# A nanobody against a Flavobacteriales PqqD family protein

The starting design is a 123-residue nanobody (VHH) that sits across a helix and the neighboring strands and loops of a PqqD family protein from Flavobacteriales. All structures and binding effects here are computed predictions, not experimental measurements.

Target sequence: MSKIIIVPINKEAELKLDYDTASPNELIEIRLNESEFNILWKKGVFDLINQTCNSIIDDYEDEKINNLVLIENTYNQLKKTYPECENIINIFHKALELKTSIHFYF

Starting design: EVQLVESGGGLVQPGRSLTLSCAASGFTVRFYGNGWYRQAPGKQRELVAAIHGDTTIYADSVKGRFTISRDNAKNSIYLQMNSLRPEDTALYYCAIRDLGGNKARRESIADYWGQGTQVTVSS

Modelled complex:
Amino acid sequence: MSKIIIVPINKEAELKLDYDTASPNELIEIRLNESEFNILWKKGVFDLINQTCNSIIDDYEDEKINNLVLIENTYNQLKKTYPECENIINIFHKALELKTSIHFYF
Amino acid sequence: EVQLVESGGGLVQPGRSLTLSCAASGFTVRFYGNGWYRQAPGKQRELVAAIHGDTTIYADSVKGRFTISRDNAKNSIYLQMNSLRPEDTALYYCAIRDLGGNKARRESIADYWGQGTQVTVSS
Repeated sequence: MSKIIIVPINKEAELKLDYDTASPNELIEIRLNESEFNILWKKGVFDLINQTCNSIIDDYEDEKINNLVLIENTYNQLKKTYPECENIINIFHKALELKTSIHFYF
Repeated sequence: EVQLVESGGGLVQPGRSLTLSCAASGFTVRFYGNGWYRQAPGKQRELVAAIHGDTTIYADSVKGRFTISRDNAKNSIYLQMNSLRPEDTALYYCAIRDLGGNKARRESIADYWGQGTQVTVSS
């Protein structure tokens, strides 16, 4: 079962995602298989995100982060602490670039 | 108590316009996602339009013809329907959805629904 992280390409796409009507070309996503997810989980990547975004990412409910100030701080901390996690860093950067949000479907 | 009351439906000829209204009480519309849905006989309910903050979305079938809006002073949501077609015939519902918080839930369609107002487009 894939774990999915999504950044909508703009505010319209974000609202469509919230209403389950977004098309694939309106979303930037990364899919993590179980092994990839477990590696990131054990490294504490999601713990760092939760601390810096004031979020509650877990493995049973969805989560949304839409505070761009907190996303920027987290992006900088991810680059410092987990520079090898390029896909996670890049999707945080995309949310900042596009001025939208990050959605976790775990 | 939360209430949503739709009005403005009716029987109209193709190509005409209608404005649907949704008056809300018991909560403040501007803090929520506000949506219009419709259900035609024998079909599933579908999202027509939604507004949250300053952002709007529309079903492809109504884009360019329908406009959703919100009047915060009247605590009301509107759907302006132009160039109506027979396939727009349906029961139209106003619905409110909490899109905020730390734990967003994808499976909830809406938190509160109105009773619906019928729109019939027929020659």

Numbering is sequential along each chain rather than by an antibody scheme, and residues belong to the binder unless marked as the target's. In CDR2, H52, T55 and I57 lie along the helix around target L15. Target Y19 is surrounded by binder residues L47, A50, I57, R97 and L99. CDR3 also reaches an acidic stretch, target E61 to E63. Each mutant is made from the running best, initially this design, and compared with it.

## CDR3 and the surroundings of target Y19

The first mutant is A50W+T56L+K103R. In CDR2, A50 rests against target Y19 and T56 grazes target E12 and L15. In CDR3, K103 lies against target I56 and E61, and its backbone hydrogen-bonds to target E63. Predicted binding is greatly reduced, and the nanobody has no reliable placement. Tryptophan may crowd target Y19, but its effect cannot be separated from the other two.

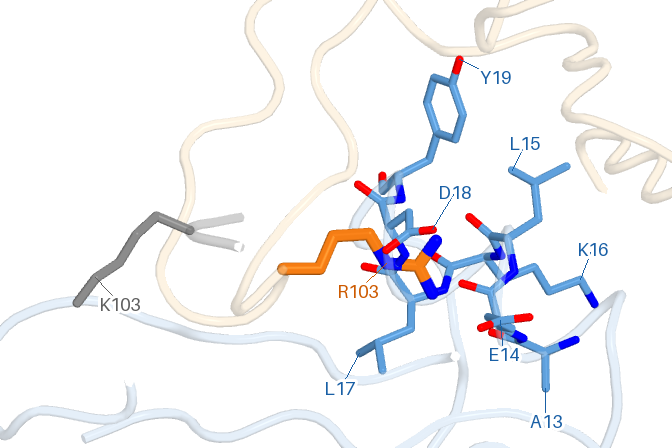
K103R overlaid on the earlier design's pose, with the old side chain gray, the new one orange and target residues A13 to Y19 blue. Throughout, dashed lines are the polar contacts of just the one model drawn; the text goes by what most predictions agree on, which may be fewer bonds.

A104S adds a hydroxyl to a CDR3 alanine that lightly touches target D62 and E63. Predicted binding is essentially unchanged, and the substitution is not kept. The serine makes no lasting contact, suggesting that its hydroxyl finds no partner.

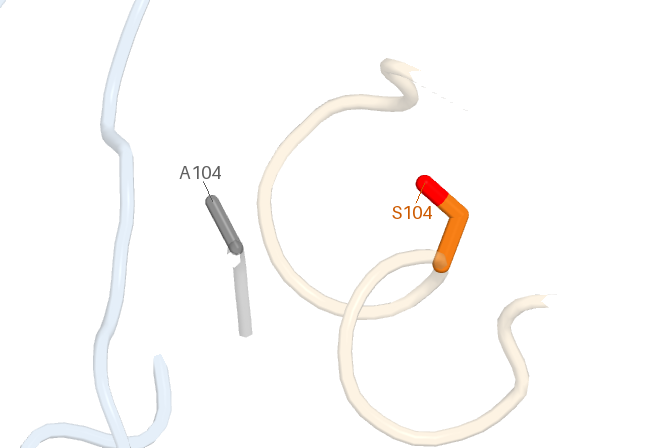
A104S, with the old binder overlaid on the new pose and no target residue close enough to draw.

R106W replaces a CDR3 arginine at the fringe of target D62. Predicted affinity falls sharply, and the model cannot settle on a bound arrangement. A broad, rigid ring may suit this acidic edge poorly or alter the shape of the loop.

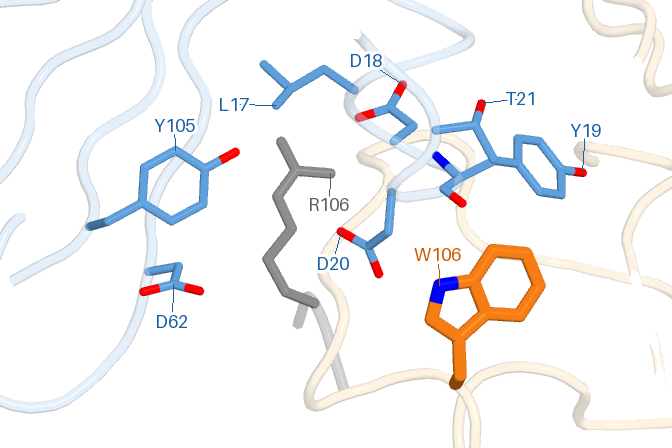
R106W on the earlier design's pose, with target L17 to T21, D62 and Y105.

G35L+T55K+R97K changes all three CDRs. G35 just reaches target Y19, and T55 sits against target K11 and L15. R97 leans on target Y19 and hydrogen-bonds to the backbone of target D18. The mutant is predicted to bind far worse, with no dependable pose. Crowding at position 35 and repulsion between K55 and target K11 are both plausible, though neither is isolated.

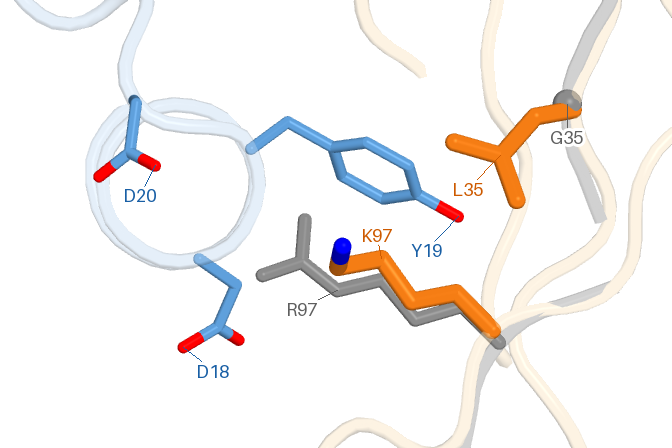
R97K and G35L on the earlier design's pose, with target D18, Y19 and D20.

L99Y+K103W+R106I stays within CDR3. L99 contacts target D18 and Y19, K103 meets target I56, E61 and E63, and R106 skims target D62. Predicted binding is much reduced, and the complex is poorly defined. Trading positive side chains for hydrophobic ones beside an acidic surface may contribute, as may the added bulk.

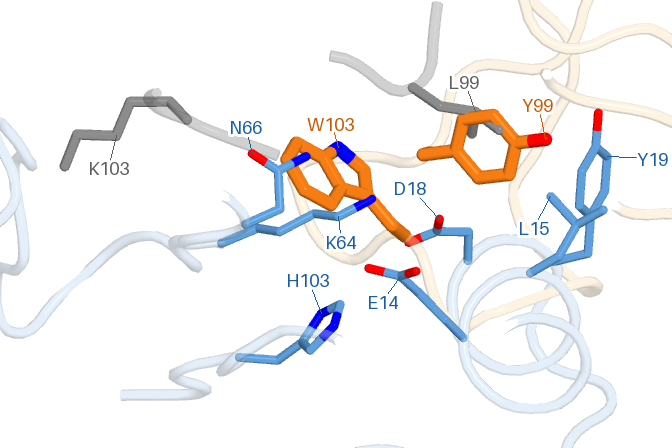
K103W and L99Y on the earlier design's pose, with target residues including D18, Y19, K64 and H103.

## The helix face and the acidic stretch

I57V shortens a CDR2 side chain that spans target E12, L15, K16 and Y19. Predicted affinity falls. Valine keeps the other contacts but no longer reaches target Y19, so the extra carbon of isoleucine probably supplies useful hydrophobic contact with the ring.

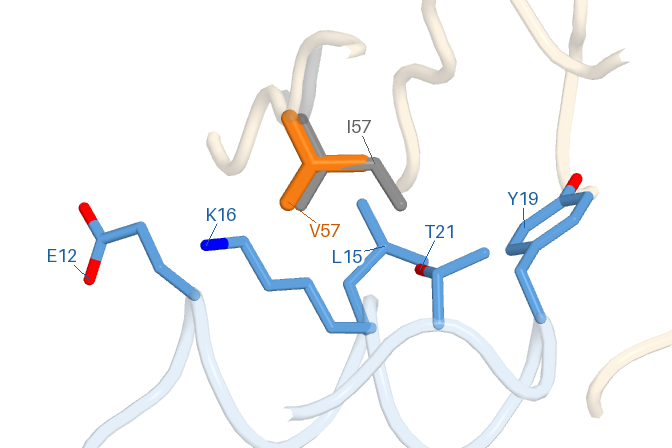
I57V with target E12, L15, K16, Y19 and T21.

N102R lengthens a CDR3 residue in glancing contact with target N54, E63 and K64. Predicted binding stays about the same, and the starting design remains the running best. The arginine forms salt bridges with target E61 and E63 and a hydrogen bond to the backbone of target I56, while L99 loses contact with target Y19. These changes may cancel, and exposed salt bridges often add little because water already solvates their charges well.

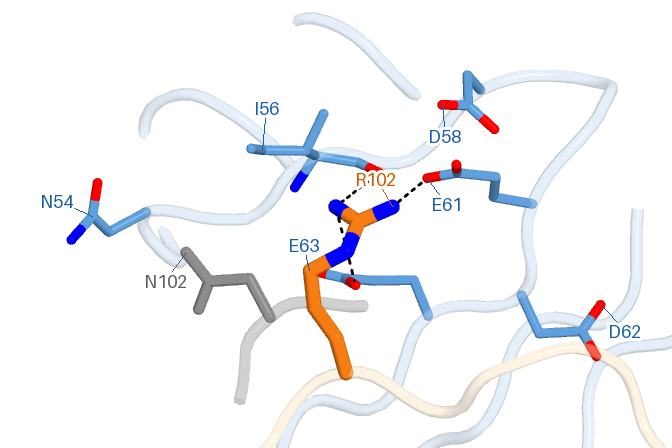
N102R with target N54, I56, D58 and E61 to E63.

T55D puts a carboxylate where threonine rests on target K11 and L15. This mutant is predicted to bind much worse and cannot be placed with confidence. Despite the nearby lysine, the likely problem is the loss of threonine's methyl group and the arrival of a charge against the target's leucine.

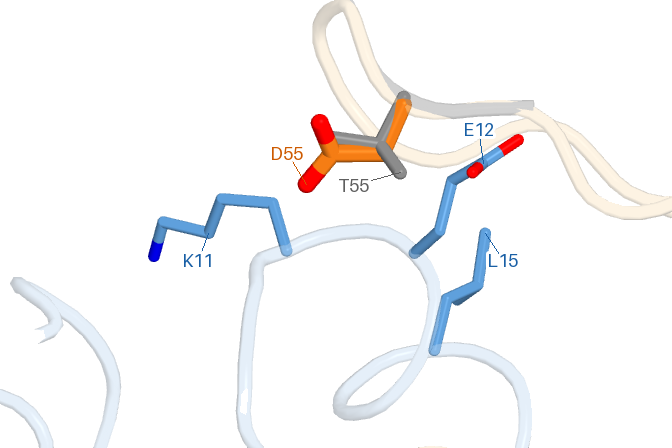
T55D on the earlier design's pose, with target K11, E12 and L15.

## CDR1 and the rim of the interface

T28D changes a CDR1 threonine that has no persistent contact with the target. Predicted binding is improved, and this mutant becomes the running best. D28 also stays clear of the target, but backbone hydrogen bonds appear from G33 to target Y19 and from L99 to target K64. An indirect effect on how the loops sit is possible, although the residue's own contacts do not explain the gain.

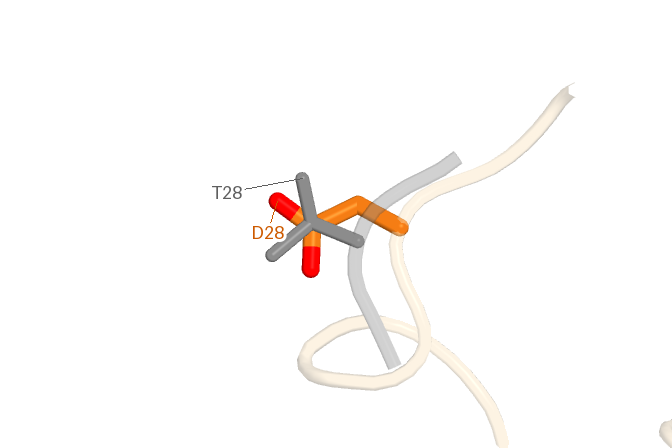
T28D, with no target residue close enough to draw.

E107G removes a CDR3 glutamate lying against the like-charged target E61. Predicted affinity hardly moves, so E107 stays. The glycine brushes target D18 to D20, N102 gains a backbone hydrogen bond with target K64, and A104 settles against target D62 and E63. Meanwhile, G33 and N34 lose their backbone hydrogen bonds to target Y19, which may offset any relief from repulsion.

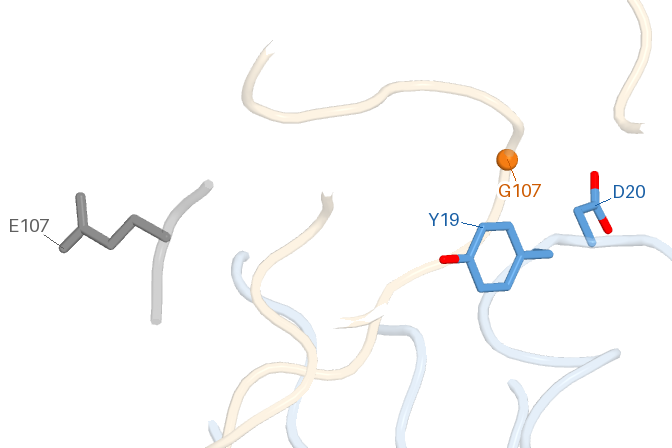
E107G, with the old binder overlaid on the new pose beside target Y19 and D20.

T56S takes a methyl group from a CDR2 residue that only grazes target E12 and L15. Predicted binding is about level, and the running best stands. Serine keeps the same faint contacts, suggesting that the methyl matters little. The G33 and N34 hydrogen bonds to target Y19 disappear again without an evident cost.

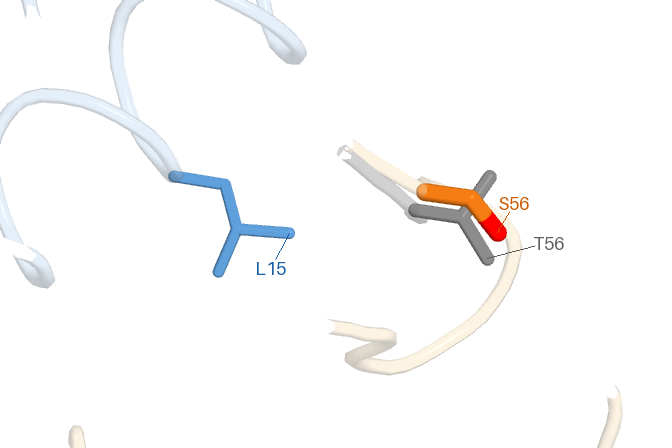
T56S beside target L15.

In N34T+G100S+R106K, the original N34 hydrogen-bonds through its backbone to target Y19, G100 just reaches target K64, and R106 skims target E61 and D62. The mutant is predicted to bind about as well and is not carried forward. T34 touches target Y19 only lightly, S100 and K106 have no stable partners, and N102 gains a backbone hydrogen bond with target K64. These modest substitutions seem to be absorbed by small loop adjustments.

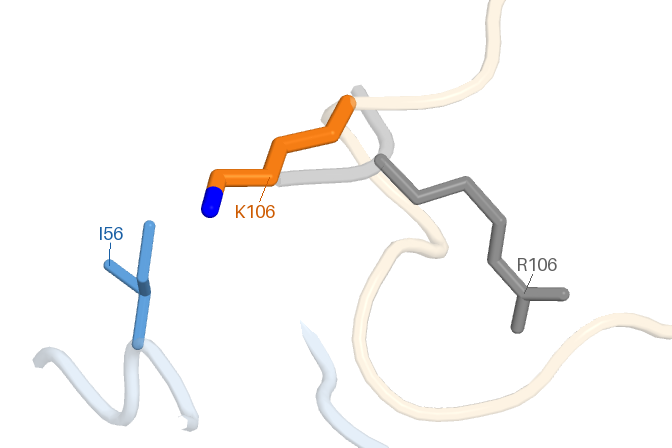
R106K, with the old binder overlaid on the new pose and target I56 shown.

## Around target D18, Y19 and K64

I57F+R97F+E107Y introduces three aromatic rings. I57 lies along target E12, L15, K16 and Y19, R97 engages target D18 and Y19, and E107 sits against target E61. Predicted affinity falls steeply, leaving no trustworthy pose. The phenylalanines may be too rigid for the space around target Y19, but no single substitution can be blamed.

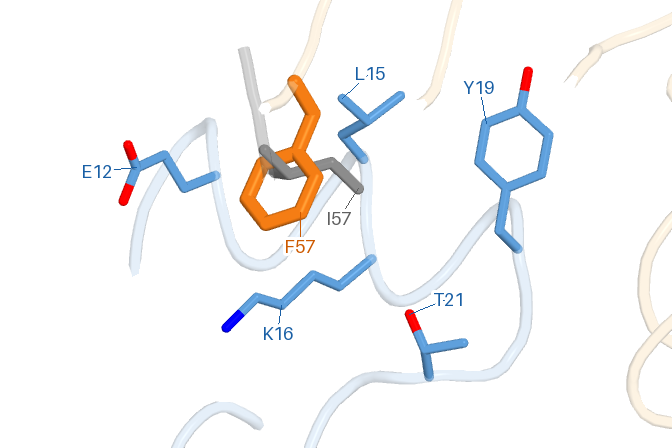
I57F with target E12, L15, K16, Y19 and T21.

G101A+A104K+R106E alters CDR3 residues with only faint contacts: G101 with target K64 and N66, A104 with target I56 and E63, and R106 with target E61 and D62. Predicted binding is effectively unchanged, and none is kept. A101 now rests on target K64 and K104 on target E61, while E106 has no regular contact and L99 loses its hydrogen bond to target K64. Gains and losses may balance, and a positive charge at 106 appears dispensable in this combination.

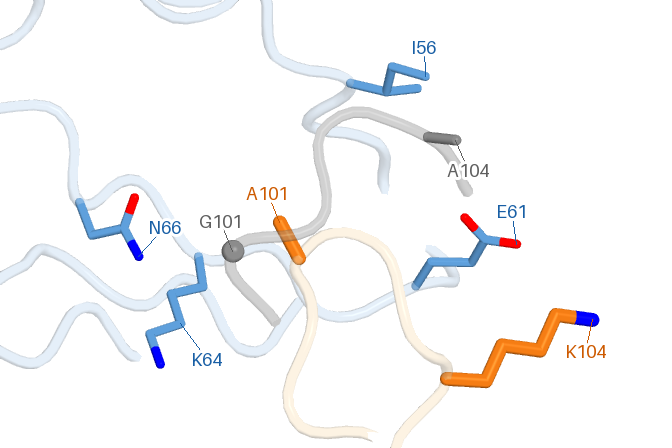
G101A and A104K with target I56, E61, K64 and N66.

G35K gives a long, charged side chain to the CDR1 glycine that just reaches target Y19. Predicted binding is severely reduced, and no convincing complex emerges. Glycine probably leaves room for the target's tyrosine, which would also fit the result for the mutant containing G35L.

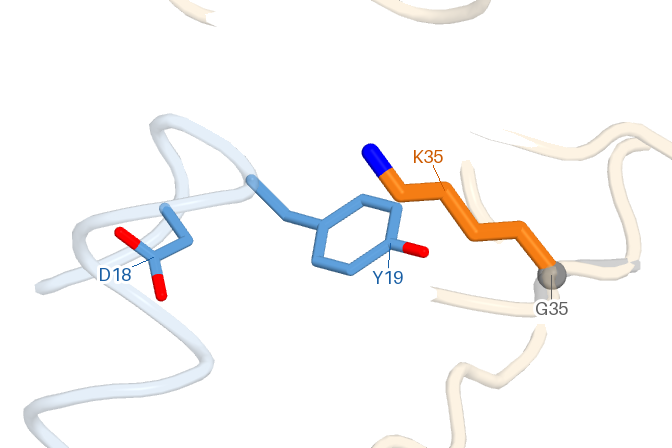
G35K on the earlier design's pose, with target D18 and Y19.

F31D+R97M+S108G changes two residues without lasting target contacts, F31 in CDR1 and S108 in CDR3, along with the arginine that leans on target Y19 and hydrogen-bonds to the backbone of target D18. Predicted affinity rises, and all three substitutions join T28D in the running best.

M97 lies against target D18 and Y19, and G108 brushes target D18 to D20. N102 gains hydrogen bonds to target E63 and the backbone of target K64, A104 gains contact with target D62, and N34 loses its bond to target Y19. Flexible, uncharged methionine may fit the tyrosine well, and glycine may help CDR3 settle, but the gain belongs to the combination.

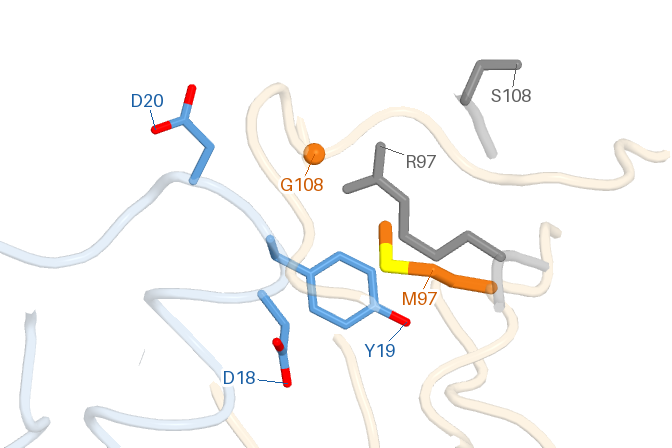
R97M and S108G with target D18, Y19 and D20.

## The loops against the target's strands and helix

L99V shortens a CDR3 residue that contacts target D18 and hydrogen-bonds through its backbone to target K64. There is little change in predicted binding, so leucine stays. Valine preserves both interactions, although N102 loses its hydrogen bonds to target N54 and E63 and its close contact with the latter. The full length of leucine appears unnecessary here.

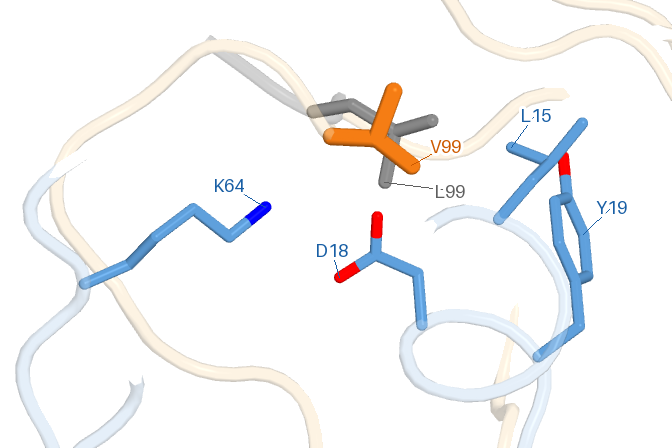
L99V with target L15, D18, Y19 and K64.

A104W enlarges an alanine that, in the running best, sits among target D62, E63, K64 and Y105. The mutant is predicted to bind worse and is set aside. Tryptophan holds no consistent contact, L99 loses its hydrogen bond to target K64, and N102 loses those to target N54 and K64. The ring probably cannot fit where the methyl did and displaces the neighboring loop.

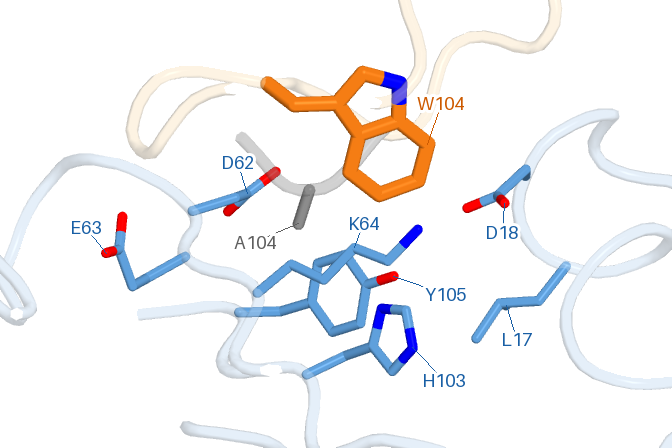
A104W with target L17, D18, D62 to K64, H103 and Y105.

G35I+T55M+I57E changes residues facing the helix. G35 borders target Y19, T55 meets target K11 and L15, and I57 spans target E12, L15, K16 and Y19. Predicted affinity falls a long way, and the binding arrangement is uncertain. Bulk at 35 and a negative charge at 57, near target E12 and L15, are plausible causes, but their effects cannot be separated from each other or from T55M.

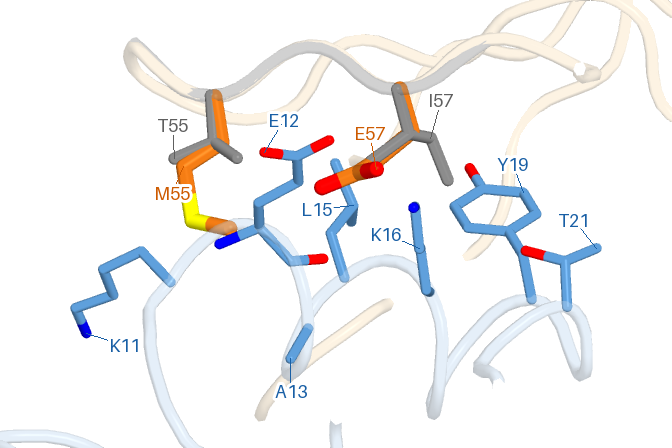
I57E and T55M on the earlier design's pose, with target residues including K11, E12, L15, K16 and Y19.

## The whole interface

The overall best design is T28D+F31D+R97M+S108G, which has a confidently modelled interface and is predicted to bind far better than the start.

Final design: EVQLVESGGGLVQPGRSLTLSCAASGFDVRDYGNGWYRQAPGKQRELVAAIHGDTTIYADSVKGRFTISRDNAKNSIYLQMNSLRPEDTALYYCAIMDLGGNKARREGIADYWGQGTQVTVSS

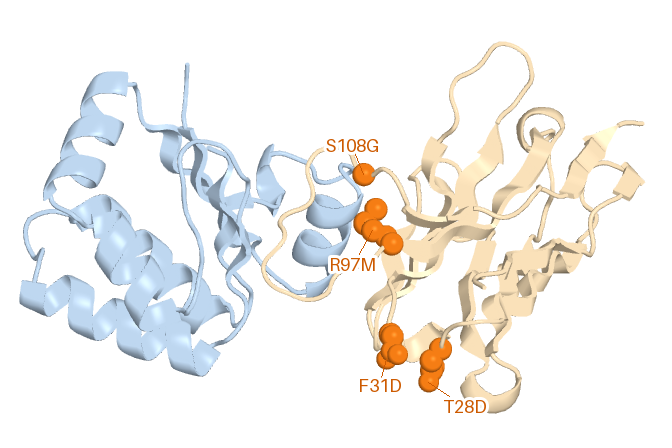
The final complex, with the target pale blue, the binder pale orange and side chains that differ from the start as orange spheres.

The predictions favor a close, largely nonpolar fit around target Y19 and L15. Binder residues Y37, L47, A50, I57 and M97 surround the tyrosine, while H52, T55 and I57 cover the leucine. The clearest preferences are for glycine at 35, threonine over aspartate at 55, and isoleucine over valine at 57. Nearby, framework K63 forms a salt bridge with target E12.

Along the target's strands, the favored CDR3 lies close enough for backbone hydrogen bonds, from L99 and N102 to target K64 and from R105 to target Y105. Either leucine or valine serves at 99, and a small alanine suits 104 in this arrangement. R106 pairs with target D62, but adding positive charge toward the acidic stretch brings no clear predicted gain. The favored design also carries aspartates at 28 and 31, off the interface, and glycine at 108. Of its four substitutions, only T28D is shown to help by itself.

The predictions argue against a large side chain at 35, a negative charge at 55 and tryptophan at 104 or 106. Every mutant that adds an aromatic ring is predicted to bind worse, although several carry other substitutions too. This target appears to favor a binder that leaves room for its own tyrosine and lines that space mainly with small or aliphatic side chains.